An isoleucine on one strand of the target, the putative sporulation protein YqfC from Eubacteriales, offered both its side chain and its backbone to a 126-residue nanobody. All structures and binding changes described here were computed, and none was measured.

Target sequence, possibly a single domain: MNVPGDVLYGDVLVRLSGNREAIIENYKGILLYTPEEIAVACKKFTLRFCGEHMHIQYFSGSDMKVIGTIETITYVSNGDLCF

Starting nanobody: DVQLVESGGGLVQAGGSLRVSCAASGRTSNLLVMGWFRQAPGKEREFVAAIVLFNGSTYYADSVKGRFTISRDSAKNTVYLQMNSLKPEDTAVYYCAASSILLVDEEDWRNAMNYWGQGTQVTVSS

This is the structural model for those sequences.
């Protein structure tokens, strides 16, 4: 199947290249953006990126790319899981 | 705490141009998007244009695309809306809005805007 999972299932996808790049697809938005912390809203949880010198290299309706030094990625519960 | 102050509204003849501006002050460092909504008498407030502050990407309602241009001066925390080829249907109160969150779906932006200005009247005479 060549159709990305976000087209079929709506799941957020994260592709990492080492600890320097992350491509995030099928997300809902950005809740916080600093060089040390980027919080990405998803349907059922929030992805929290922590690190140093992080910035969003591009942002579109379908994907975004974070570059910098990524130290942790945490799944954080949304306060509102019933959309 | 963010304050948004619009200016530049007024009366203009159809076919004319007008530029409105919105100055943001206060805790502006976390803002991710600023934009414009408008409300004509008896109608719901509708999206006009927005700009994403970290990369300059712009978004427009279909009704204004090609006629209106949103821009910003990041040094002054100010956003501008250049309105060209104005029509009587553009008559409305124009509201500046801003948010510390940025959603992918533009349909949700009206409800996601945290901060609103007081509005500036734009009147286009026929």
């Amino acid at each position: 199947m060549n159709v990305p999972g976000d087209v079929l299932y709506g799941d957020v996808l994260v592709r990492l290249s080492g600890n320097r790049e992350a491509i995030i697809e099928n997300y809902k938005g950005i809740l916080l953006y600093t060089p040390e912390e980027i919080a990405v809203a998803c349907k059922k949880f929030t992805l929290r990126f922590c690190g140093e010198h992080m910035h969003i290299q591009y942002f579109s309706g379908s994907d975004m790319k974070v570059i910098g030094t990524i130290e942790t990625i945490t799944y954080v519960s949304n306060g509102d899981l019933c959309f | 705490d963010v304050q948004l102050v619009e200016s530049g509204g007024g009366l203009v003849q159809a076919g004319g141009s007008l530029r409105v501006s919105c100055a943001a002050s206060g805790r502006t460092s976390n803002l991710l998007v600023m934009g414009w909504f408008r409300q004509a008498p008896g109608k719901e407030r509708e999206f006009v244009a927005a700009i994403v502050l970290f990369n300059g990407s712009t978004y427009y309602a279909d009704s204004v695309k090609g006629r209106f241009t949103i821009s910003r001066d990041s040094a002054k925390n100010t956003v501008y809306l250049q309105m060209n080829s104005l029509k009587p249907e553009d008559t409305a109160v124009y509201y500046c809005a801003a948010s510390s969150i940025l959603l992918v779906d533009e349909e949700d932006w009206r409800n996601a805007m945290n901060y609103w200005g007081q509005g500036t009247q734009v009147t286009v005479s026929s």

Residues were numbered sequentially along each chain, without an antibody numbering scheme. That isoleucine was target Ile30, in a largely hydrophobic site built mostly from strands. Binder Leu32, in CDR1, lay against target Ile30 and Tyr33, and binder Phe54, in CDR2, covered both along with Ile56 and Phe59. In CDR3, binder Ile101 rested on target Leu31, while Leu102 and Val104 made backbone hydrogen bonds to target Ile30 and Lys28, respectively. All mutations were in the binder, and each mutant was compared with its parent, the best design up to that point.

## Mutant 1

Leu32Pro appeared to compromise predicted binding severely. The CDR1 leucine had packed against target Ile30 and Tyr33, whereas the mutant could not be placed reliably on the target. Proline has less reach and constrains the backbone, so it may have both removed packing and distorted the loop. The starting design remained the parent.

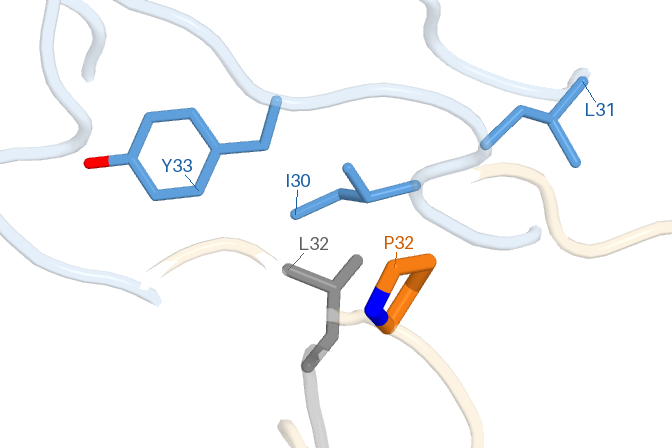
Leu32Pro near target Ile30, Leu31 and Tyr33, with the old side chain in gray, the new one in orange and target residues in blue. Throughout, dashed lines are the polar contacts of just the one model drawn; a bond that most other predictions lack is treated as absent in the text.

## Mutant 2

Leu32Val+Ser100His was predicted to be a much weaker binder than the parent and was discarded. Binder Leu32 had rested on target Ile30 and Tyr33, while Ser100, in CDR3, had only grazed target Ile30 and Leu31. No dependable binding mode remained. Shortening a well-packed side chain seemed the likelier cause, although this pair could not separate the two effects.

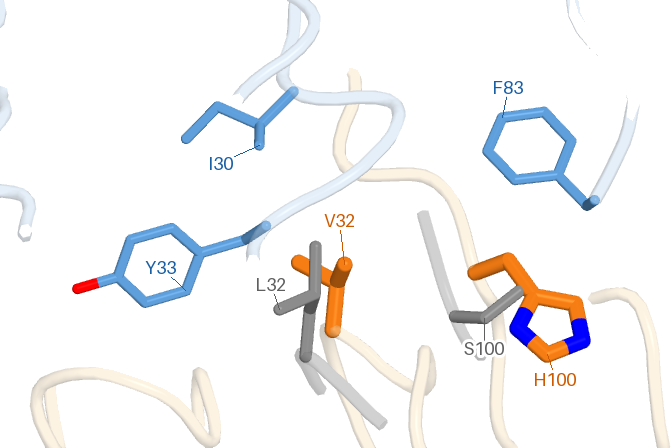
Leu32Val+Ser100His with target Ile30, Tyr33 and Phe83.

## Mutant 3

Introducing Leu32Ile+Ser100Ile+Leu103Tyr produced a steep decline in modelled binding. In the parent, binder Leu32 had packed on target Ile30 and Tyr33, Ser100 had brushed Ile30 and Leu31, and Leu103 had brushed Lys28 and Gly29. The mutant had no well-defined position and was dropped. Isoleucine matches leucine in size but branches nearer the backbone, which may have spoiled the fit, though either CDR3 mutation could also have contributed.

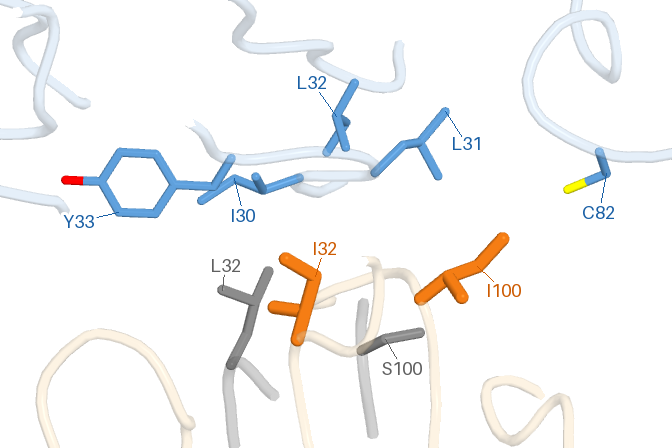
Leu32Ile and Ser100Ile with target Ile30, Leu31, Leu32, Tyr33 and Cys82.

## Mutant 4

As a result of Val33Ile, predicted affinity increased. Neither side chain at this CDR1 position touched the target consistently, so the contacts did not explain the gain. The added carbon may have improved packing within the nanobody, next to binder Leu32. This mutant became the parent.

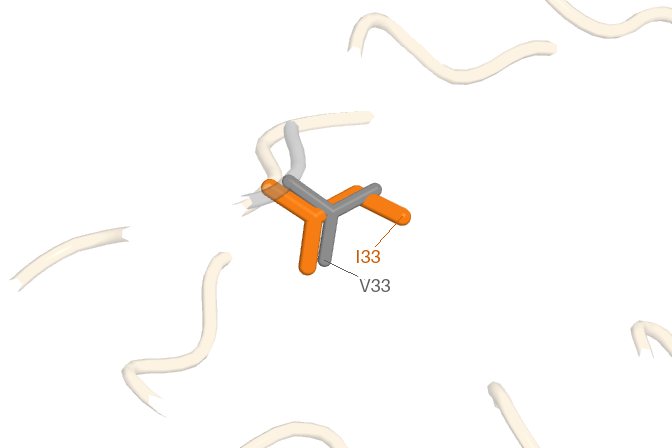
Val33Ile, with no target residue close enough to be drawn.

## Mutant 5

For Ser100His, computed binding was about level with the parent. Histidine, like serine, only skimmed target Ile30 and Leu31, suggesting room for a ring but little to gain from one. This also pointed toward Leu32Val as the source of the loss in mutant 2. The parent was retained.

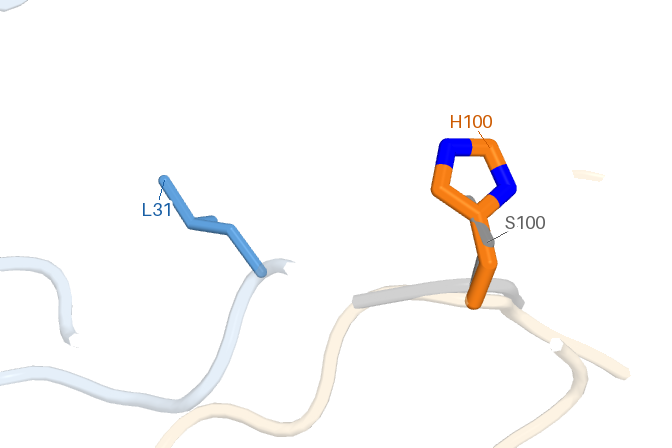
Ser100His beside target Leu31.

## Mutant 6

Engineered into the parent, Asn30Leu+Ala112Ser tightened predicted binding. Binder Asn30 had made no lasting contact, but leucine at this CDR1 position packed against target Leu32, extending the hydrophobic interface. Binder position 112, in CDR3, lacked stable contact as either residue. The new leucine pairing was a plausible explanation, although neither mutation was tested alone. Both were carried forward.

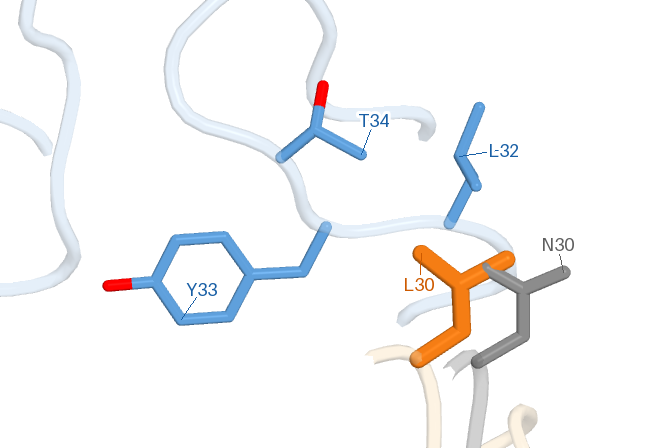
Asn30Leu with target Leu32, Tyr33 and Thr34.

## Mutant 7

Ser100His+Asn111Asp appeared roughly neutral for predicted binding. Binder Ser100 had lightly touched target Ile30, Leu31 and Leu32, whereas histidine settled against target Phe83. Binder position 111, in CDR3, had no consistent contact before or after. The new ring contact brought no evident net benefit, and the parent was unchanged.

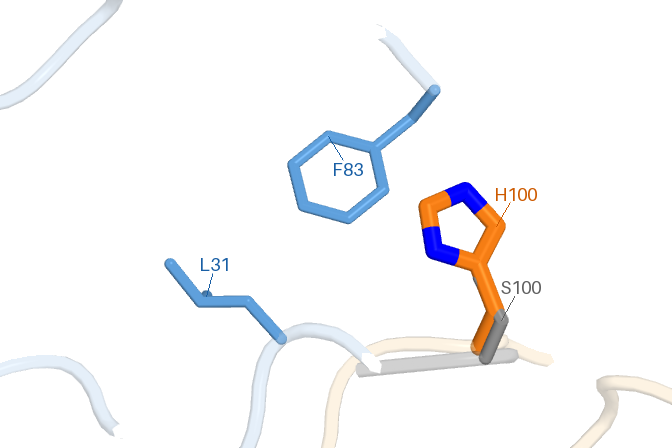
Ser100His with target Leu31 and Phe83.

## Mutant 8

Leu32Val on its own was a far weaker binder than the parent in the model. Leucine had spanned target Ile30 and Tyr33, and with valine the complex could no longer be positioned with confidence. Hydrophobicity alone was evidently insufficient, and the site probably required the length and shape of leucine. The mutant was rejected.

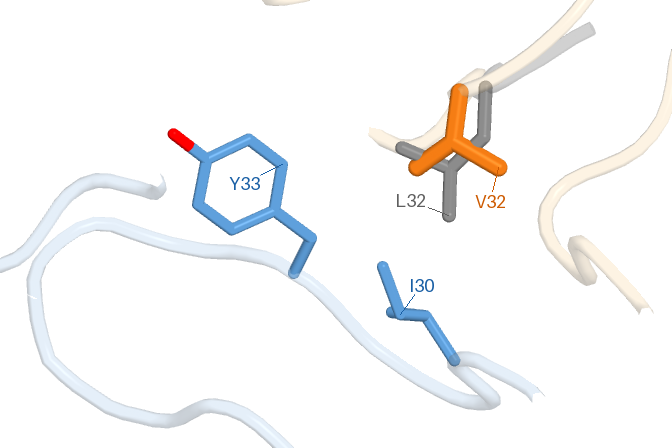
Leu32Val with target Ile30 and Tyr33.

## Mutant 9

Introducing Ser100His+Asn114Lys gave no clear shift in computed binding. Histidine kept the glancing contacts of serine with target Ile30, Leu31 and Leu32. Neither asparagine nor lysine at the end of CDR3 engaged the target steadily, so the added positive charge had no apparent partner. Neither mutation was kept.

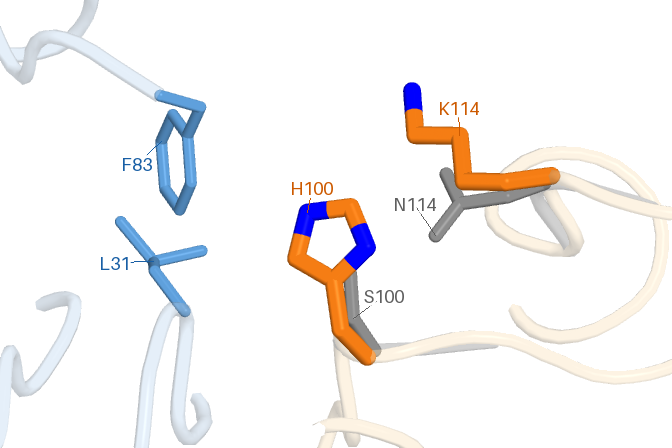
Ser100His+Asn114Lys, shown with target Leu31 and Phe83.

## Mutant 10

With Phe54Met+Val104Tyr, predicted affinity fell sharply. Binder Phe54 had covered target Ile30, Tyr33, Ile56 and Phe59, while Val104 had nestled against Tyr27, Lys28 and Gly61 and formed a backbone hydrogen bond to Lys28. No reliable complex was obtained. Flexible methionine may have been a poor substitute for a flat ring, or tyrosine too bulky for the space valine had filled. The parent was retained.

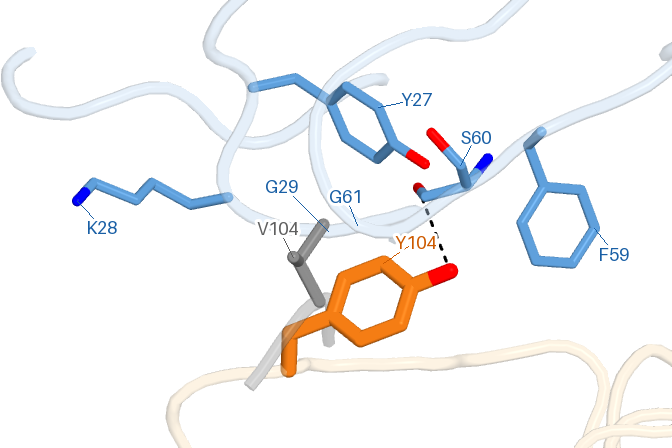
Val104Tyr with target Tyr27, Lys28, Gly29, Phe59, Ser60 and Gly61.

## Mutant 11

For Leu32Val+Ser100His+Leu103Trp, modelled binding showed a large loss relative to the parent. Binder Leu32 had packed on target Ile30 and Tyr33, Ser100 had been marginal, and Leu103 had by now come to rest on target Phe83. The mutant found no convincing placement and was dropped. Because Leu32Val alone had caused a comparable loss, the result said little about tryptophan.

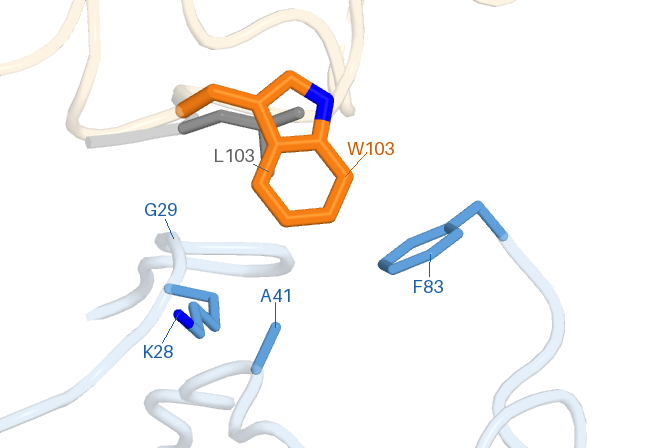
Leu103Trp with target Lys28, Gly29, Ala41 and Phe83.

## Mutant 12

Ile101Tyr+Val104Met greatly loosened predicted binding. Binder Ile101 had lain against target Leu31 and Phe83, and Val104 against Tyr27, Lys28 and Gly61, but the mutant's position was uncertain. Both mutations replaced compact, β-branched residues that suit an extended backbone, and so may have disturbed the hydrogen bonding of CDR3 to the target strand. Their separate effects were unresolved, and neither was kept.

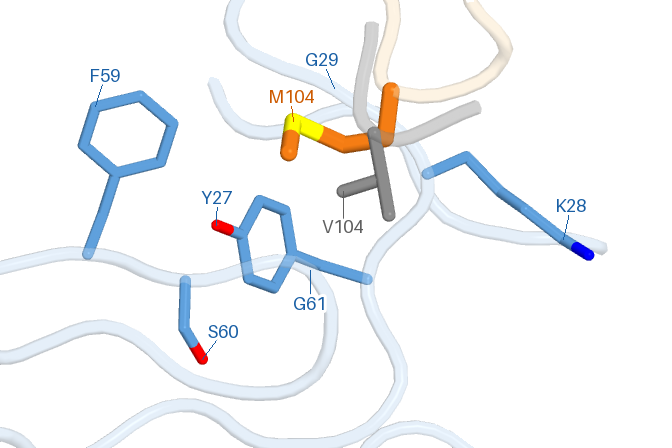
Val104Met with target Tyr27, Lys28, Gly29, Phe59, Ser60 and Gly61.

## Mutant 13

Asn111Asp appeared to leave predicted binding essentially unchanged. Neither the amide nor the similarly sized carboxylate held a contact with the target, consistent with the neutral result for mutant 7. The parent was retained.

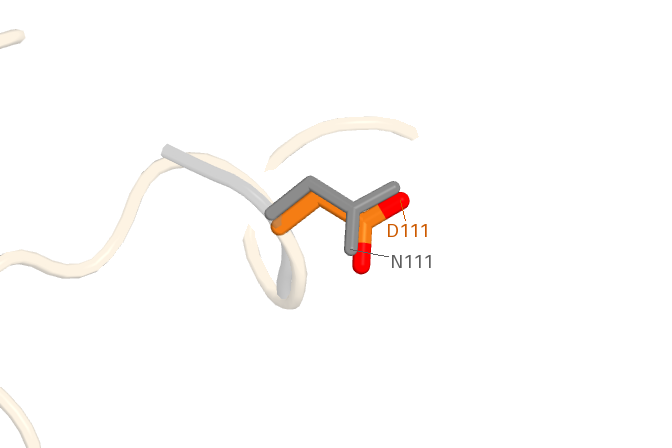
Asn111Asp, with no target residue near enough to be shown.

## Mutant 14

Ser100Arg+Leu102Gln was computed to be a much poorer binder than the parent. Binder Leu102 had packed on target Ile30 and Phe59 while hydrogen bonding to the Ile30 backbone, and Ser100 had just reached target Ile30, Leu31 and Leu32. No trustworthy arrangement emerged. Burying a polar amide or a charged arginine against these nonpolar residues would be costly, and either could have been responsible. The mutant was discarded.

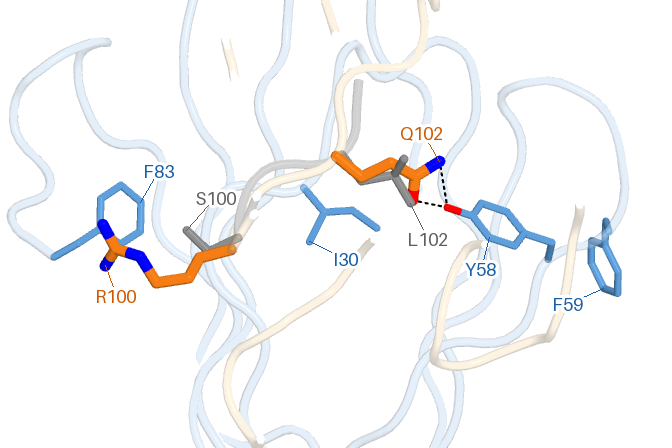
Ser100Arg+Leu102Gln with target Ile30, Tyr58, Phe59 and Phe83.

## Mutant 15

Introducing Ser100His+Leu103Trp+Ser112Ala led to a decline in predicted binding. Binder position 103 exchanged its contact with target Phe83 for packing on Lys28, Leu31 and Ala41. His100 only brushed target Ile30 and Leu31, and position 112, restored to alanine, still made no steady contact. The contacts did not account for the loss, which could have reflected removal of Ser112 or an unfavorable combination of mutations. The parent was retained.

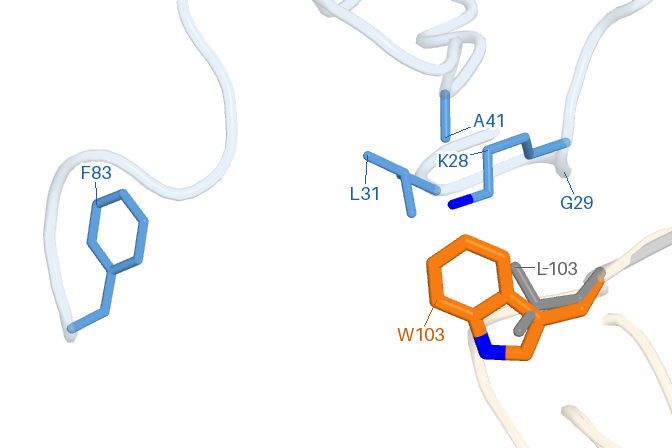
Leu103Trp with target Lys28, Gly29, Leu31, Ala41 and Phe83.

## Mutant 16

As a result of Val52Ile+Leu103Trp+Asp108Glu, predicted affinity rose. In CDR2, isoleucine reached target Phe59, where the shorter valine had made no stable contact. Tryptophan left the Phe83 contact of leucine and spread over target Lys28, Gly29, Leu31 and Ala41, where the small glycine and alanine plausibly made room for its ring. Binder position 108, in CDR3, remained without steady contact. Added nonpolar packing may have produced the gain, but tryptophan had packed similarly in mutant 15, and no single mutation could be credited. All three were carried forward.

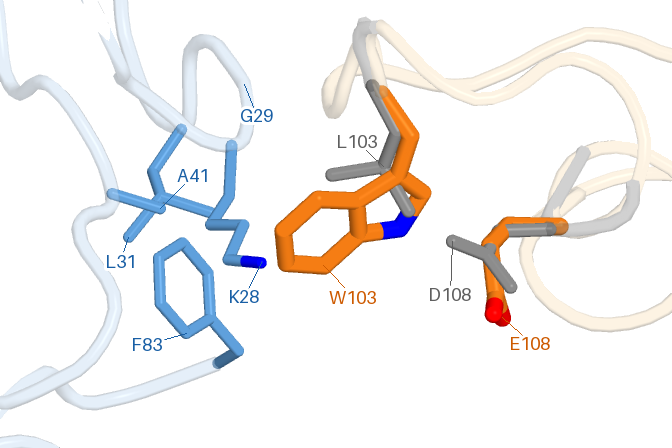
Leu103Trp and Asp108Glu, shown with target Lys28, Gly29, Leu31, Ala41 and Phe83.

## Mutant 17

For Phe54Arg, computed binding fell far below that of the parent. The phenyl ring had sat among target Ile30, Tyr33, Ile56 and Phe59, and with arginine no credible complex was found. This hydrophobic, aromatic cluster probably favored a nonpolar ring and compensated poorly for a buried charge. The mutant was rejected.

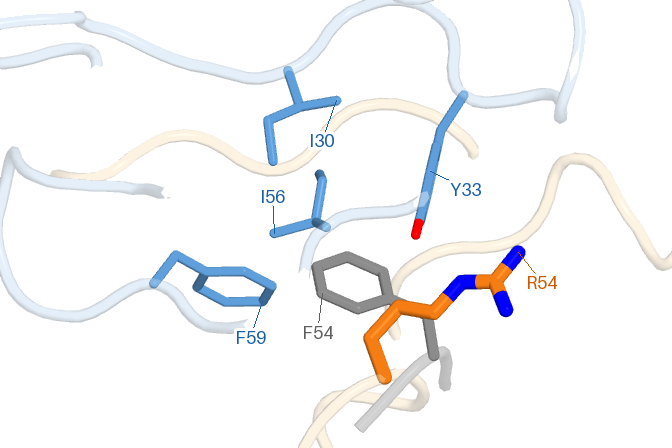
Phe54Arg with target Ile30, Tyr33, Ile56 and Phe59.

## Resulting design and target preferences

The best design was mutant 16, which differed from the start by Asn30Leu+Val33Ile+Val52Ile+Leu103Trp+Asp108Glu+Ala112Ser. It was predicted to bind far better than the starting nanobody, although its interface was modelled with only moderate confidence.

Final nanobody: DVQLVESGGGLVQAGGSLRVSCAASGRTSLLLIMGWFRQAPGKEREFVAAIILFNGSTYYADSVKGRFTISRDSAKNTVYLQMNSLKPEDTAVYYCAASSILWVDEEEWRNSMNYWGQGTQVTVSS

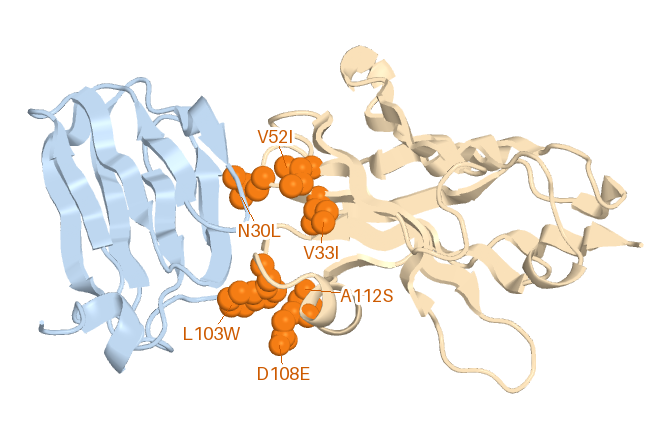
The whole final complex, with the target in pale blue, the binder in pale orange and side chains that differ from the start as orange spheres.

The predictions favored a conserved hydrophobic core, with binder Leu32 on target Ile30 and Tyr33, and binder Phe54 over those residues plus Ile56 and Phe59. They also favored keeping aliphatic Ile101, Leu102 and Val104 in CDR3, with backbone hydrogen bonds to target Ile30 and Lys28, although these positions were only mutated in combinations.

Predicted gains accompanied larger nonpolar side chains around that core: binder Leu30 against target Leu32, Ile52 against Phe59 and, with mixed evidence, Trp103 over Lys28, Gly29, Leu31 and Ala41. Binder Ile33 helped without steady target contact, while His100, Asp111 and Lys114 offered no evident advantage. The clearest changes to avoid were valine or proline at binder position 32 and arginine at 54, followed, less certainly, by polar residues at 102 and bulkier ones at 101 or 104.